Reading a nanobody interface on a Pseudorhodobacter polyketide cyclase

The surface this nanobody covers spans helices, strands and short loops of a Pseudorhodobacter protein of the polyketide cyclase / dehydrase and lipid transport family. It mixes positively charged side chains with hydrophobic patches rich in phenylalanine. All structures here are predicted, and every binding outcome is inferred from them, not measured.

Target sequence: MKLTAKEDIEAPIAFVNAVLTDFETWERAAMRRGADVERTDRMPALGVGMEWKVAFTFRGKTRKLNIKLASMLAEQSLGFDVMSKPAEAVFGIEMAEMGPRRTRIVLTMELKPRTLAARLFLQSLKLAKAKVNRRFTLRLSQLCAGVEDRYRNREKV

Starting nanobody: QLQLVESGGGLVQPGGSLRLSCEASGFTFGNYAIGWYRQAPGKQRELVAFITIFGRTDYADSVKGRFTISRDNAKNTVYLQMNSLRPEDTAIYYCATEGGIIGDLLGDEDYWGKGTPVTVSS

Modelled complex:
Amino acid sequence: MKLTAKEDIEAPIAFVNAVLTDFETWERAAMRRGADVERTDRMPALGVGMEWKVAFTFRGKTRKLNIKLASMLAEQSLGFDVMSKPAEAVFGIEMAEMGPRRTRIVLTMELKPRTLAARLFLQSLKLAKAKVNRRFTLRLSQLCAGVEDRYRNREKV
Amino acid sequence: QLQLVESGGGLVQPGGSLRLSCEASGFTFGNYAIGWYRQAPGKQRELVAFITIFGRTDYADSVKGRFTISRDNAKNTVYLQMNSLRPEDTAIYYCATEGGIIGDLLGDEDYWGKGTPVTVSS
Repeated sequence: MKLTAKEDIEAPIAFVNAVLTDFETWERAAMRRGADVERTDRMPALGVGMEWKVAFTFRGKTRKLNIKLASMLAEQSLGFDVMSKPAEAVFGIEMAEMGPRRTRIVLTMELKPRTLAARLFLQSLKLAKAKVNRRFTLRLSQLCAGVEDRYRNREKV
Repeated sequence: QLQLVESGGGLVQPGGSLRLSCEASGFTFGNYAIGWYRQAPGKQRELVAFITIFGRTDYADSVKGRFTISRDNAKNTVYLQMNSLRPEDTAIYYCATEGGIIGDLLGDEDYWGKGTPVTVSS
């Protein structure tokens, strides 16, 4: 199952890249969305090889997954490998410069089940894929609006 | 049914203290991260304090050092200890679950309490 969303951000690609690679801020944001996030690598600087352990609630149960930063090309792309017992995923962020103050973001998530229960769940989810992808796109738009606000406020003196 | 109930609000003088409680019924509280929010008249609701499933905490800058969030999973209760209260802390305080990214994408709803009012004035 593949989800995709795209949105433009009214900010320079260098600013957008800096925001997207500020992983500590994303860790705190994820916690405010109900995830318990912990770095499990000991790298002194950001880069490929960073890892996180994530716990979150899904339908009354605590779920766990591991995330690895698998690829990083400045101002171009980020790739994450996501692993859990029931499923694995590849999460990708692509950036494209559309102008000096305009950046396009494309998010992709490809899910692969690892258990029979997860396969059956994903099959049922295909009937609602359009709704799920619409919500995925809405959340991207909200995040992009926040990045735009952050850029505008950073330039105020 | 699944519910959150806040208590412990009231009228207090500046510099005073209050302890808010958020009790859950109908679900296992220990499986949820919990946030305390507040809303003053004419303002947007804001996150005040947050506690994760595993007990890590975070606070809004405006309350850091004065407020402490804690949880007692055996009692299905989260607390907000509010010290050194100021008139700007006047608001209705709500507790809420943070329902997780996957549930949100599937349209699952977060659980919210009805709120407990706090007034800080001389």

Numbering is sequential along each chain and follows no antibody scheme. Each trial makes substitutions in the working design, the best nanobody so far, and is judged against it.

Glu98 in CDR3 rests against target Arg33 and Gly34. Is aspartate in its place favourable or unfavourable for binding? It is predicted to be unfavourable, and the variant has no reliable bound pose. Since the charge is unchanged, the shorter reach may be responsible.

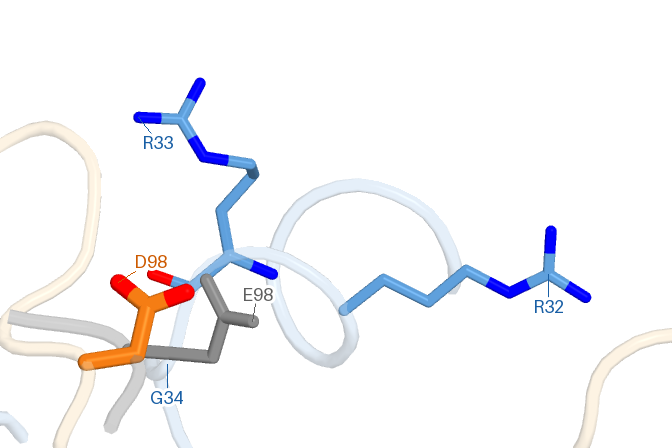
Aspartate in place of Glu98, with the old side chain gray, the new one orange, and target Arg32, Arg33 and Gly34 blue. In every panel, a dashed line is a polar contact in that particular model; some don't hold up in repeat predictions, and the text doesn't count them.

Ala33 in CDR1 touches target Gly34, while Thr52 in CDR2 touches target Met31 and hydrogen-bonds to Asp36. With glycine in place of Ala33 and proline in place of Thr52, do we lose affinity? Yes, predicted affinity falls, and no clear pose emerges. Proline lacks the hydroxyl and glycine the methyl group, so either could be at fault.

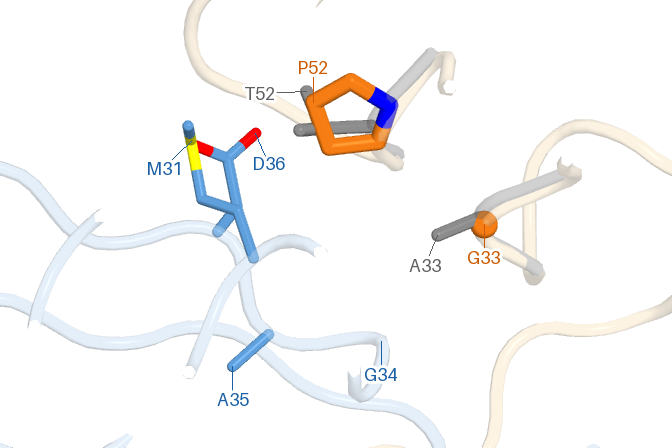
Proline at 52 and glycine at 33, overlaid on the earlier pose beside target Met31, Gly34 and Asp36.

Gly99 in CDR3 only grazes target Thr57. How does predicted affinity change with asparagine in its place? It rises, and Asn99 enters the working design. Asparagine also just grazes that threonine, so its contacts do not explain the gain.

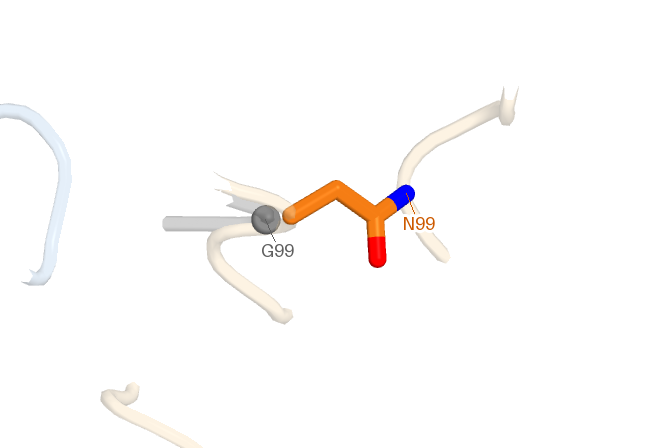
Asparagine in place of Gly99, with no target residue near enough to draw.

Phe54 in CDR2 lies against target Asp36 and Ala55, its backbone hydrogen-bonded to the aspartate, and Glu98 now touches target Gly34. Would tyrosine in place of Phe54, with glutamine in place of Glu98, be a gain or a loss? A large predicted gain, and both are kept. Tyr54 preserves the old contacts, Gln98 hydrogen-bonds to the backbone of target Arg32, and nanobody Gly100 and Asp108 gain bonds to the target backbone. A neutral amide may suit this helix end better than a carboxylate, though neither substitution can be credited alone.

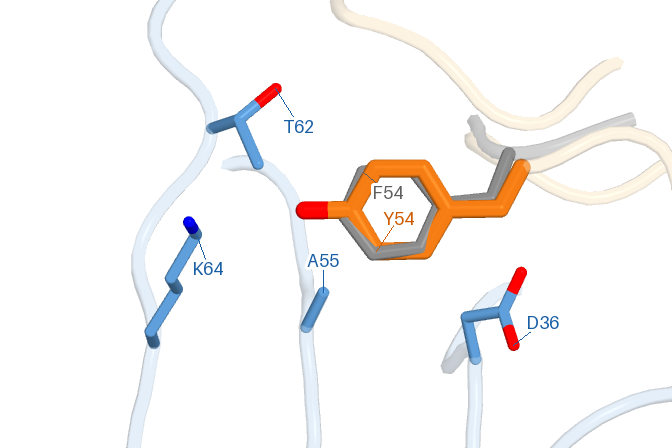
Tyrosine in place of Phe54, near target Asp36, Ala55, Thr62 and Lys64.

Tyr54 and Gln98 make the contacts just described, and Ile101 in CDR3 leans on target Arg33. Does a variant with arginine in place of Tyr54, isoleucine in place of Gln98 and leucine in place of Ile101 bind more tightly? No, it is predicted to bind less tightly. Arg54 forms salt bridges with target Asp36 and Glu38 but leaves Ala55. Ile98 trades its hydrogen bond for packing, and Leu101 only brushes target Arg33. The salt bridges apparently cannot offset these changes.

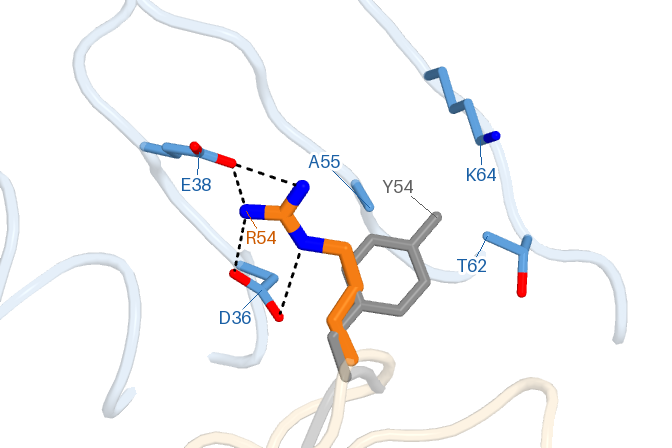
Arginine in place of Tyr54, near target Asp36, Glu38 and Ala55.

Phe29 and Ile34 in CDR1 make no lasting target contact, and Gly103 in CDR3 skims target Phe56, Thr57 and Phe58. Is it favourable to put isoleucine in place of Phe29, methionine in place of Ile34 and aspartate in place of Gly103? The prediction is favourable, and all three are carried forward. Asp103 meets target Phe58 and hydrogen-bonds to the backbone of Arg59. Nanobody Ile102 and Leu106 gain contacts, while Gly100 and Ile101 lose theirs with target Arg33. Asp103 may help seat the loop, but the CDR1 substitutions could contribute indirectly.

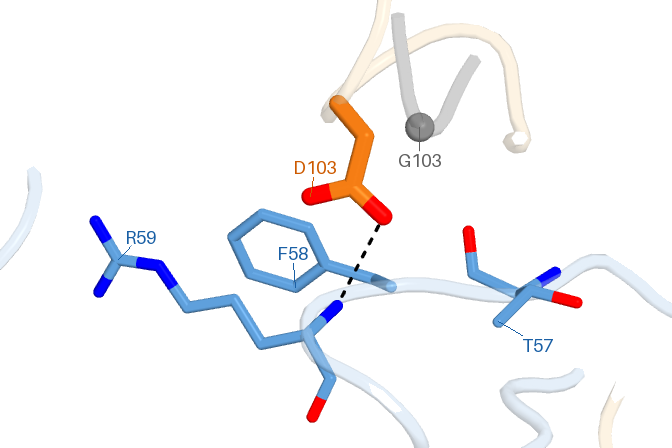
Aspartate in place of Gly103, beside target Thr57, Phe58 and Arg59.

Ile53 in CDR2 nestles against target Ala55, Phe56 and Thr62. If arginine takes its place, do we lose affinity? Yes, predicted affinity falls sharply, with no dependable pose. A long, charged side chain probably fits poorly where a compact hydrophobic one lay against the strands.

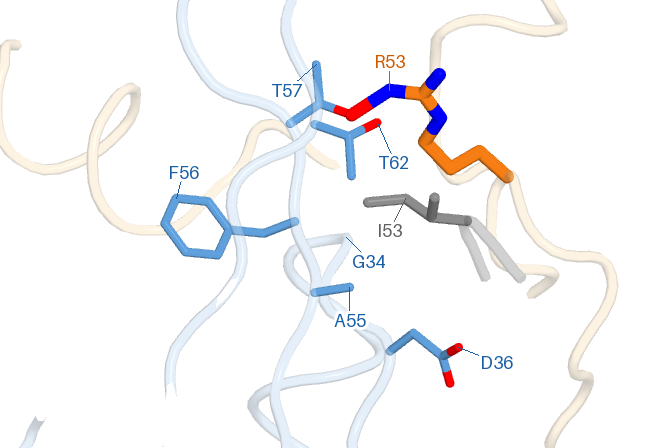
Arginine in place of Ile53, near target Asp36, Ala55, Phe56 and Thr62.

Gly100 in CDR3 shares a backbone hydrogen bond with target Thr57. What happens to predicted affinity with threonine in its place? It falls. Thr100 touches target Gly34 instead, and nanobody Asn31 loses its contacts with target Lys61 and Thr62. A branched side chain may push the loop out of a shape that glycine allows.

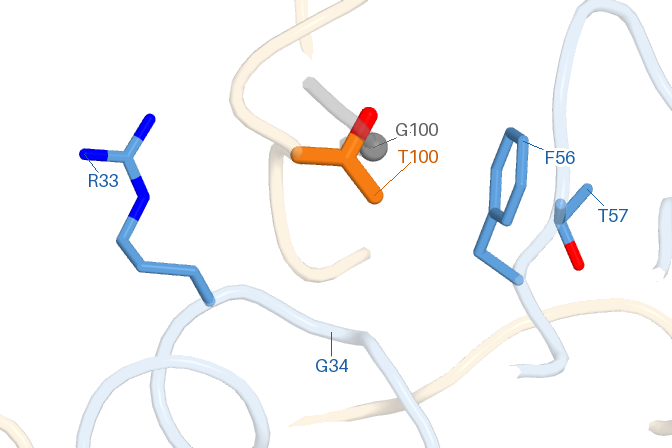
Threonine in place of Gly100, near target Arg33, Gly34, Phe56 and Thr57.

Asp103 touches target Phe58 and bonds to the backbone of Arg59. Would tyrosine in its place be a gain or a loss? A large predicted loss. Tyr103 hydrogen-bonds to the target backbone from Thr57 to Arg59, but nanobody Asp104 loses its salt bridge with target Arg135, and Asn31 lets go of target Lys61 and Thr62. Accommodating the ring seems to disturb the wider interface.

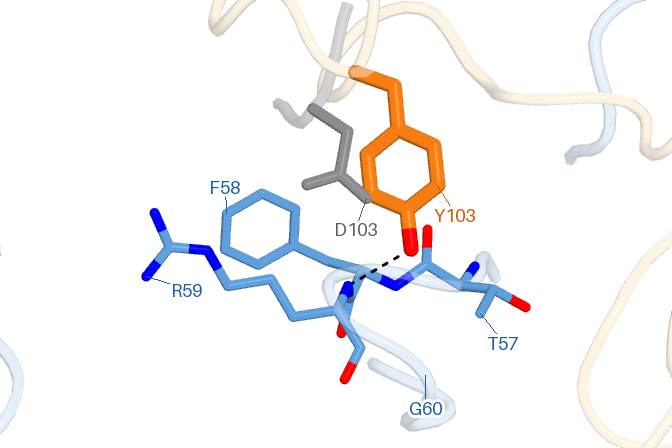
Tyrosine in place of Asp103, beside target Thr57 through Gly60.

Leu106 in CDR3 sits against target Phe58 and Leu125, with a backbone hydrogen bond to Lys131. Does tryptophan in its place give tighter binding than the working design? No, modelled binding is weaker. Trp106 keeps those contacts and adds target Phe121 and Ala128, so the contacts do not explain the result. Crowding by the larger ring is one possibility.

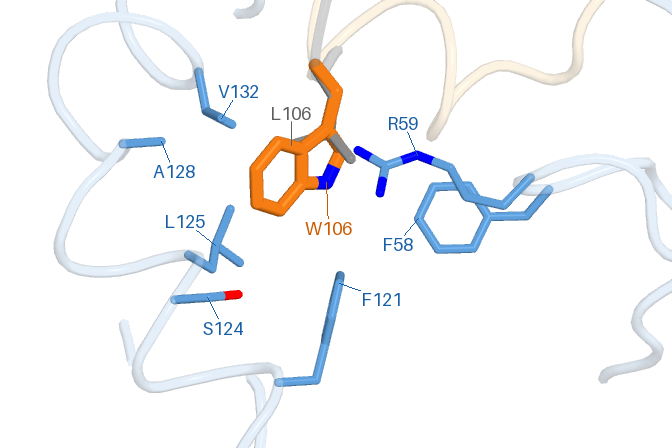
Tryptophan in place of Leu106, among target Phe58, Phe121, Leu125 and Ala128.

Thr52 hydrogen-bonds to target Asp36, and Leu106 covers target Phe58 and Leu125. Is asparagine in place of Thr52, with glutamate in place of Leu106, favourable or unfavourable? Strongly unfavourable in the prediction, which finds no trustworthy pose. A carboxylate on a hydrophobic patch is a likely cost, though the asparagine may share the blame.

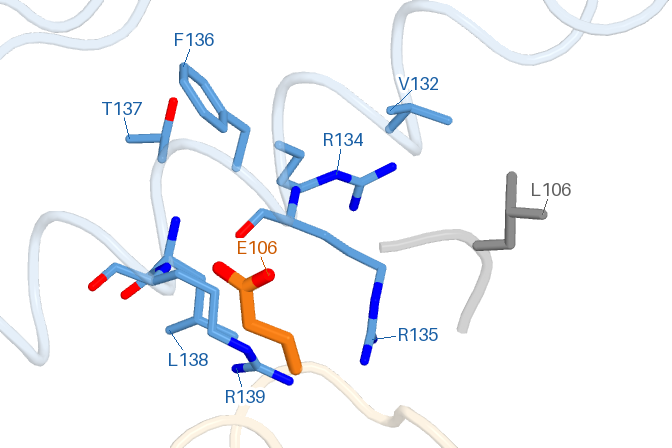
Glutamate in place of Leu106, overlaid on the earlier pose with target Val132, Arg135, Phe136 and Arg139.

In CDR2, Thr52 and Tyr54 both bond to target Asp36, while Ile53 touches target Ala55, Phe56 and Thr62. With asparagine in place of Thr52, aspartate in place of Ile53 and arginine in place of Tyr54, do we lose affinity? Yes, computed affinity drops steeply, and the pose is uncertain. Charging two packing positions probably spoils the fit against the strands, but the individual effects cannot be separated.

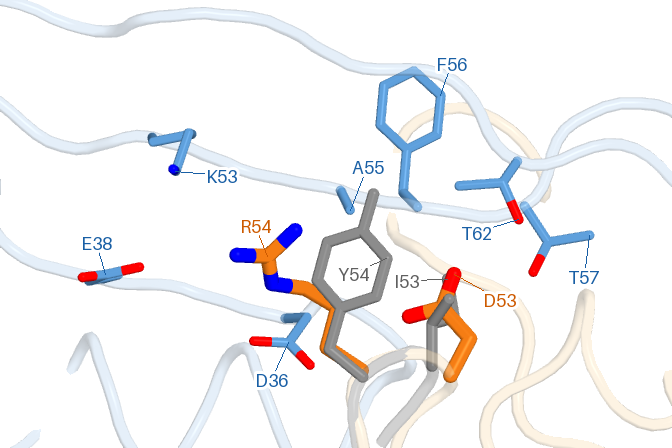
Arginine at 54 and aspartate at 53, overlaid on the earlier pose near target Asp36, Glu38, Ala55 and Phe56.

Tyr32 in CDR1 lies across target Thr57 and Gly60. How does predicted affinity respond to serine in its place? It falls a long way. Ser32 scarcely reaches target Thr57, and neighbouring Asn31 loses contacts with target Gly60, Lys61 and Thr62. The ring likely both supplies packing and holds CDR1 in position.

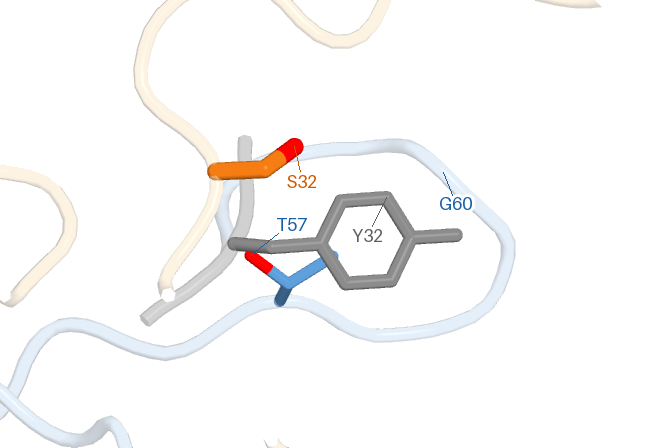
Serine in place of Tyr32, beside target Thr57 and Gly60.

Tyr54 touches target Asp36 and Ala55, Asp103 engages target Phe58 and Arg59, and Leu106 covers target Phe58 and Leu125. Would isoleucine in place of Tyr54, glycine in place of Asp103 and phenylalanine in place of Leu106 be a gain or a loss? A predicted loss. Ile54 misses target Ala55 and Gly103 loses the bond to target Arg59, although Phe106 adds target Leu111 and Val132. The extra hydrophobic contact may not repay what is given up.

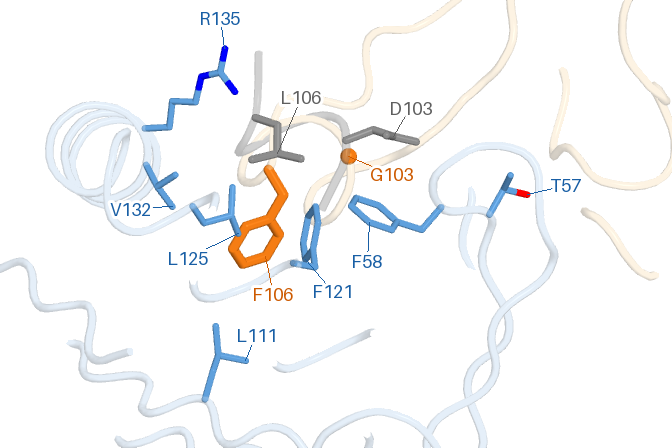
Phenylalanine at 106 and glycine at 103, near target Phe58, Leu111, Leu125 and Val132.

Tyr32 rests on target Thr57 and Gly60, Leu106 rests on target Phe58 and Leu125, and Gly107 skims target Lys131 and Arg135. Does binding tighten with proline in place of Tyr32, aspartate in place of Leu106 and arginine in place of Gly107? No, it is expected to be far weaker, and no convincing pose appears. Losing the ring and the leucine, and bringing arginine near positive target residues, could each contribute.

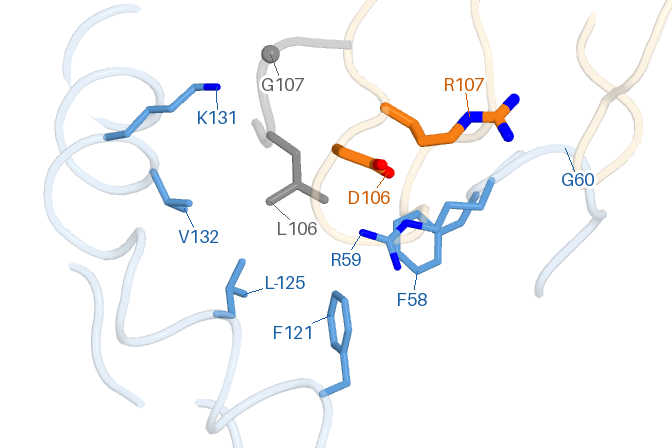
Aspartate at 106 and arginine at 107, overlaid on the earlier pose near target Phe58, Leu125 and Lys131.

Leu105 in CDR3 presses against target Arg135 and Phe136, and Gly107 lightly touches the same helix. Is methionine in place of Leu105, with tryptophan in place of Gly107, favourable or unfavourable? It is predicted to be very unfavourable. Trp107 settles on target Ala128, Lys131 and Val132, but Met105 makes only glancing contacts, and Asp103 stops packing against target Phe58. The bulky ring may shift the loop, or methionine may fit the helix less snugly.

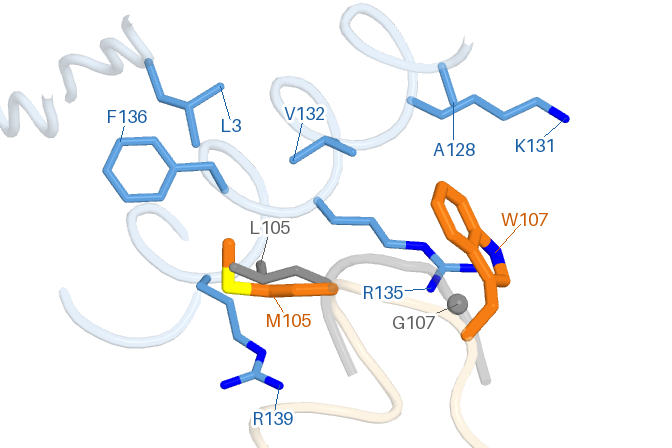
Methionine at 105 and tryptophan at 107, near target Lys131, Val132, Arg135 and Phe136.

Arg56 in CDR2 forms a salt bridge with target Asp36 and bonds to the backbone of Val37. If phenylalanine takes its place, do we lose affinity? No, predicted affinity stays about the same, and the working design retains arginine. The new ring lies on target Met31, and nanobody Ile53 gains a backbone bond to target Asp36. These contacts may compensate, or the salt bridge may have contributed little.

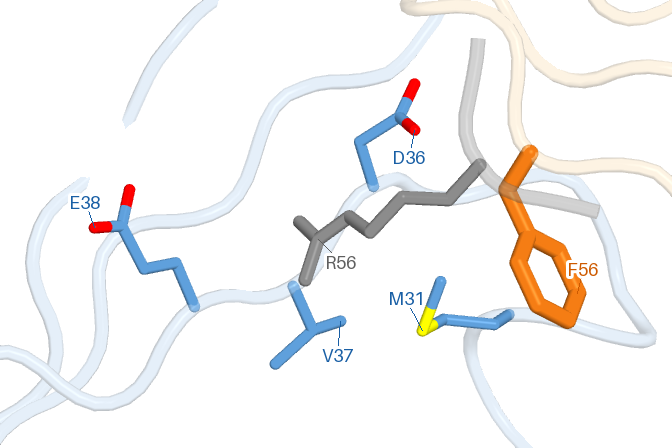
Phenylalanine in place of nanobody Arg56, near target Met31, Asp36 and Val37.

Ile102 in CDR3 touches target Phe56 and Phe58, and Gly107 grazes target Lys131 and Arg135. What becomes of predicted affinity with leucine in place of Ile102 and serine in place of Gly107? It falls sharply. Ser107 hydrogen-bonds to target Arg135, but Leu102 loses target Phe58, and Asn31 loses its contacts from target Gly60 to Thr62. Isoleucine's branching, glycine's flexibility or both may be needed to shape this loop.

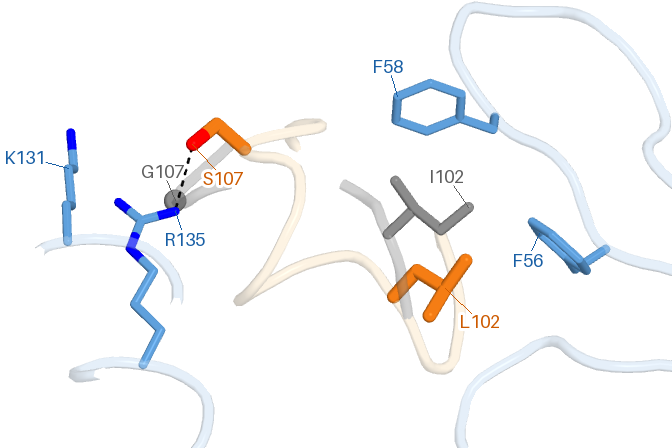
Leucine at 102 and serine at 107, near target Phe56, Phe58, Lys131 and Arg135.

The best design overall carries Ile29, Met34, Tyr54, Gln98, Asn99 and Asp103. It is predicted to bind far better than the starting nanobody, with moderate confidence in the modelled interface.

Final nanobody: QLQLVESGGGLVQPGGSLRLSCEASGFTIGNYAMGWYRQAPGKQRELVAFITIYGRTDYADSVKGRFTISRDNAKNTVYLQMNSLRPEDTAIYYCATQNGIIDDLLGDEDYWGKGTPVTVSS

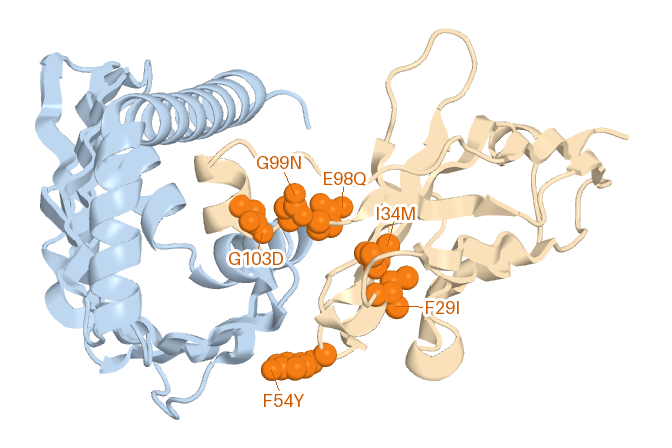
The whole final complex, with the target pale blue, the nanobody pale orange and side chains that differ from the start as orange spheres.

On this target, the predictions favour a close fit from all three loops. In CDR1, they favour aromatic Tyr32 against target Thr57 and Gly60, beside a hydrogen-bonding Asn31, whose contacts slip in many poorer variants. In CDR2, they favour small, polar Thr52 at target Asp36, hydrophobic Ile53 on the strands and an aromatic ring at 54. Position 56 accepts either arginine or phenylalanine.

In CDR3, the favoured pattern is amides at 98 and 99, glycine at 100 and 107, and compact Asp103 by the backbone of target Arg59. Aliphatic Ile102, Leu105 and Leu106 cover the target's phenylalanines, while Asp104, never varied, pairs with target Arg135 and Arg139. Support for Thr52, Tyr54, Gln98, Ile102, Leu105 and Gly107 comes only from combined substitutions and is less certain. The predictions argue against charge at the hydrophobic positions and extra bulk in CDR3, even where a larger side chain adds local contacts.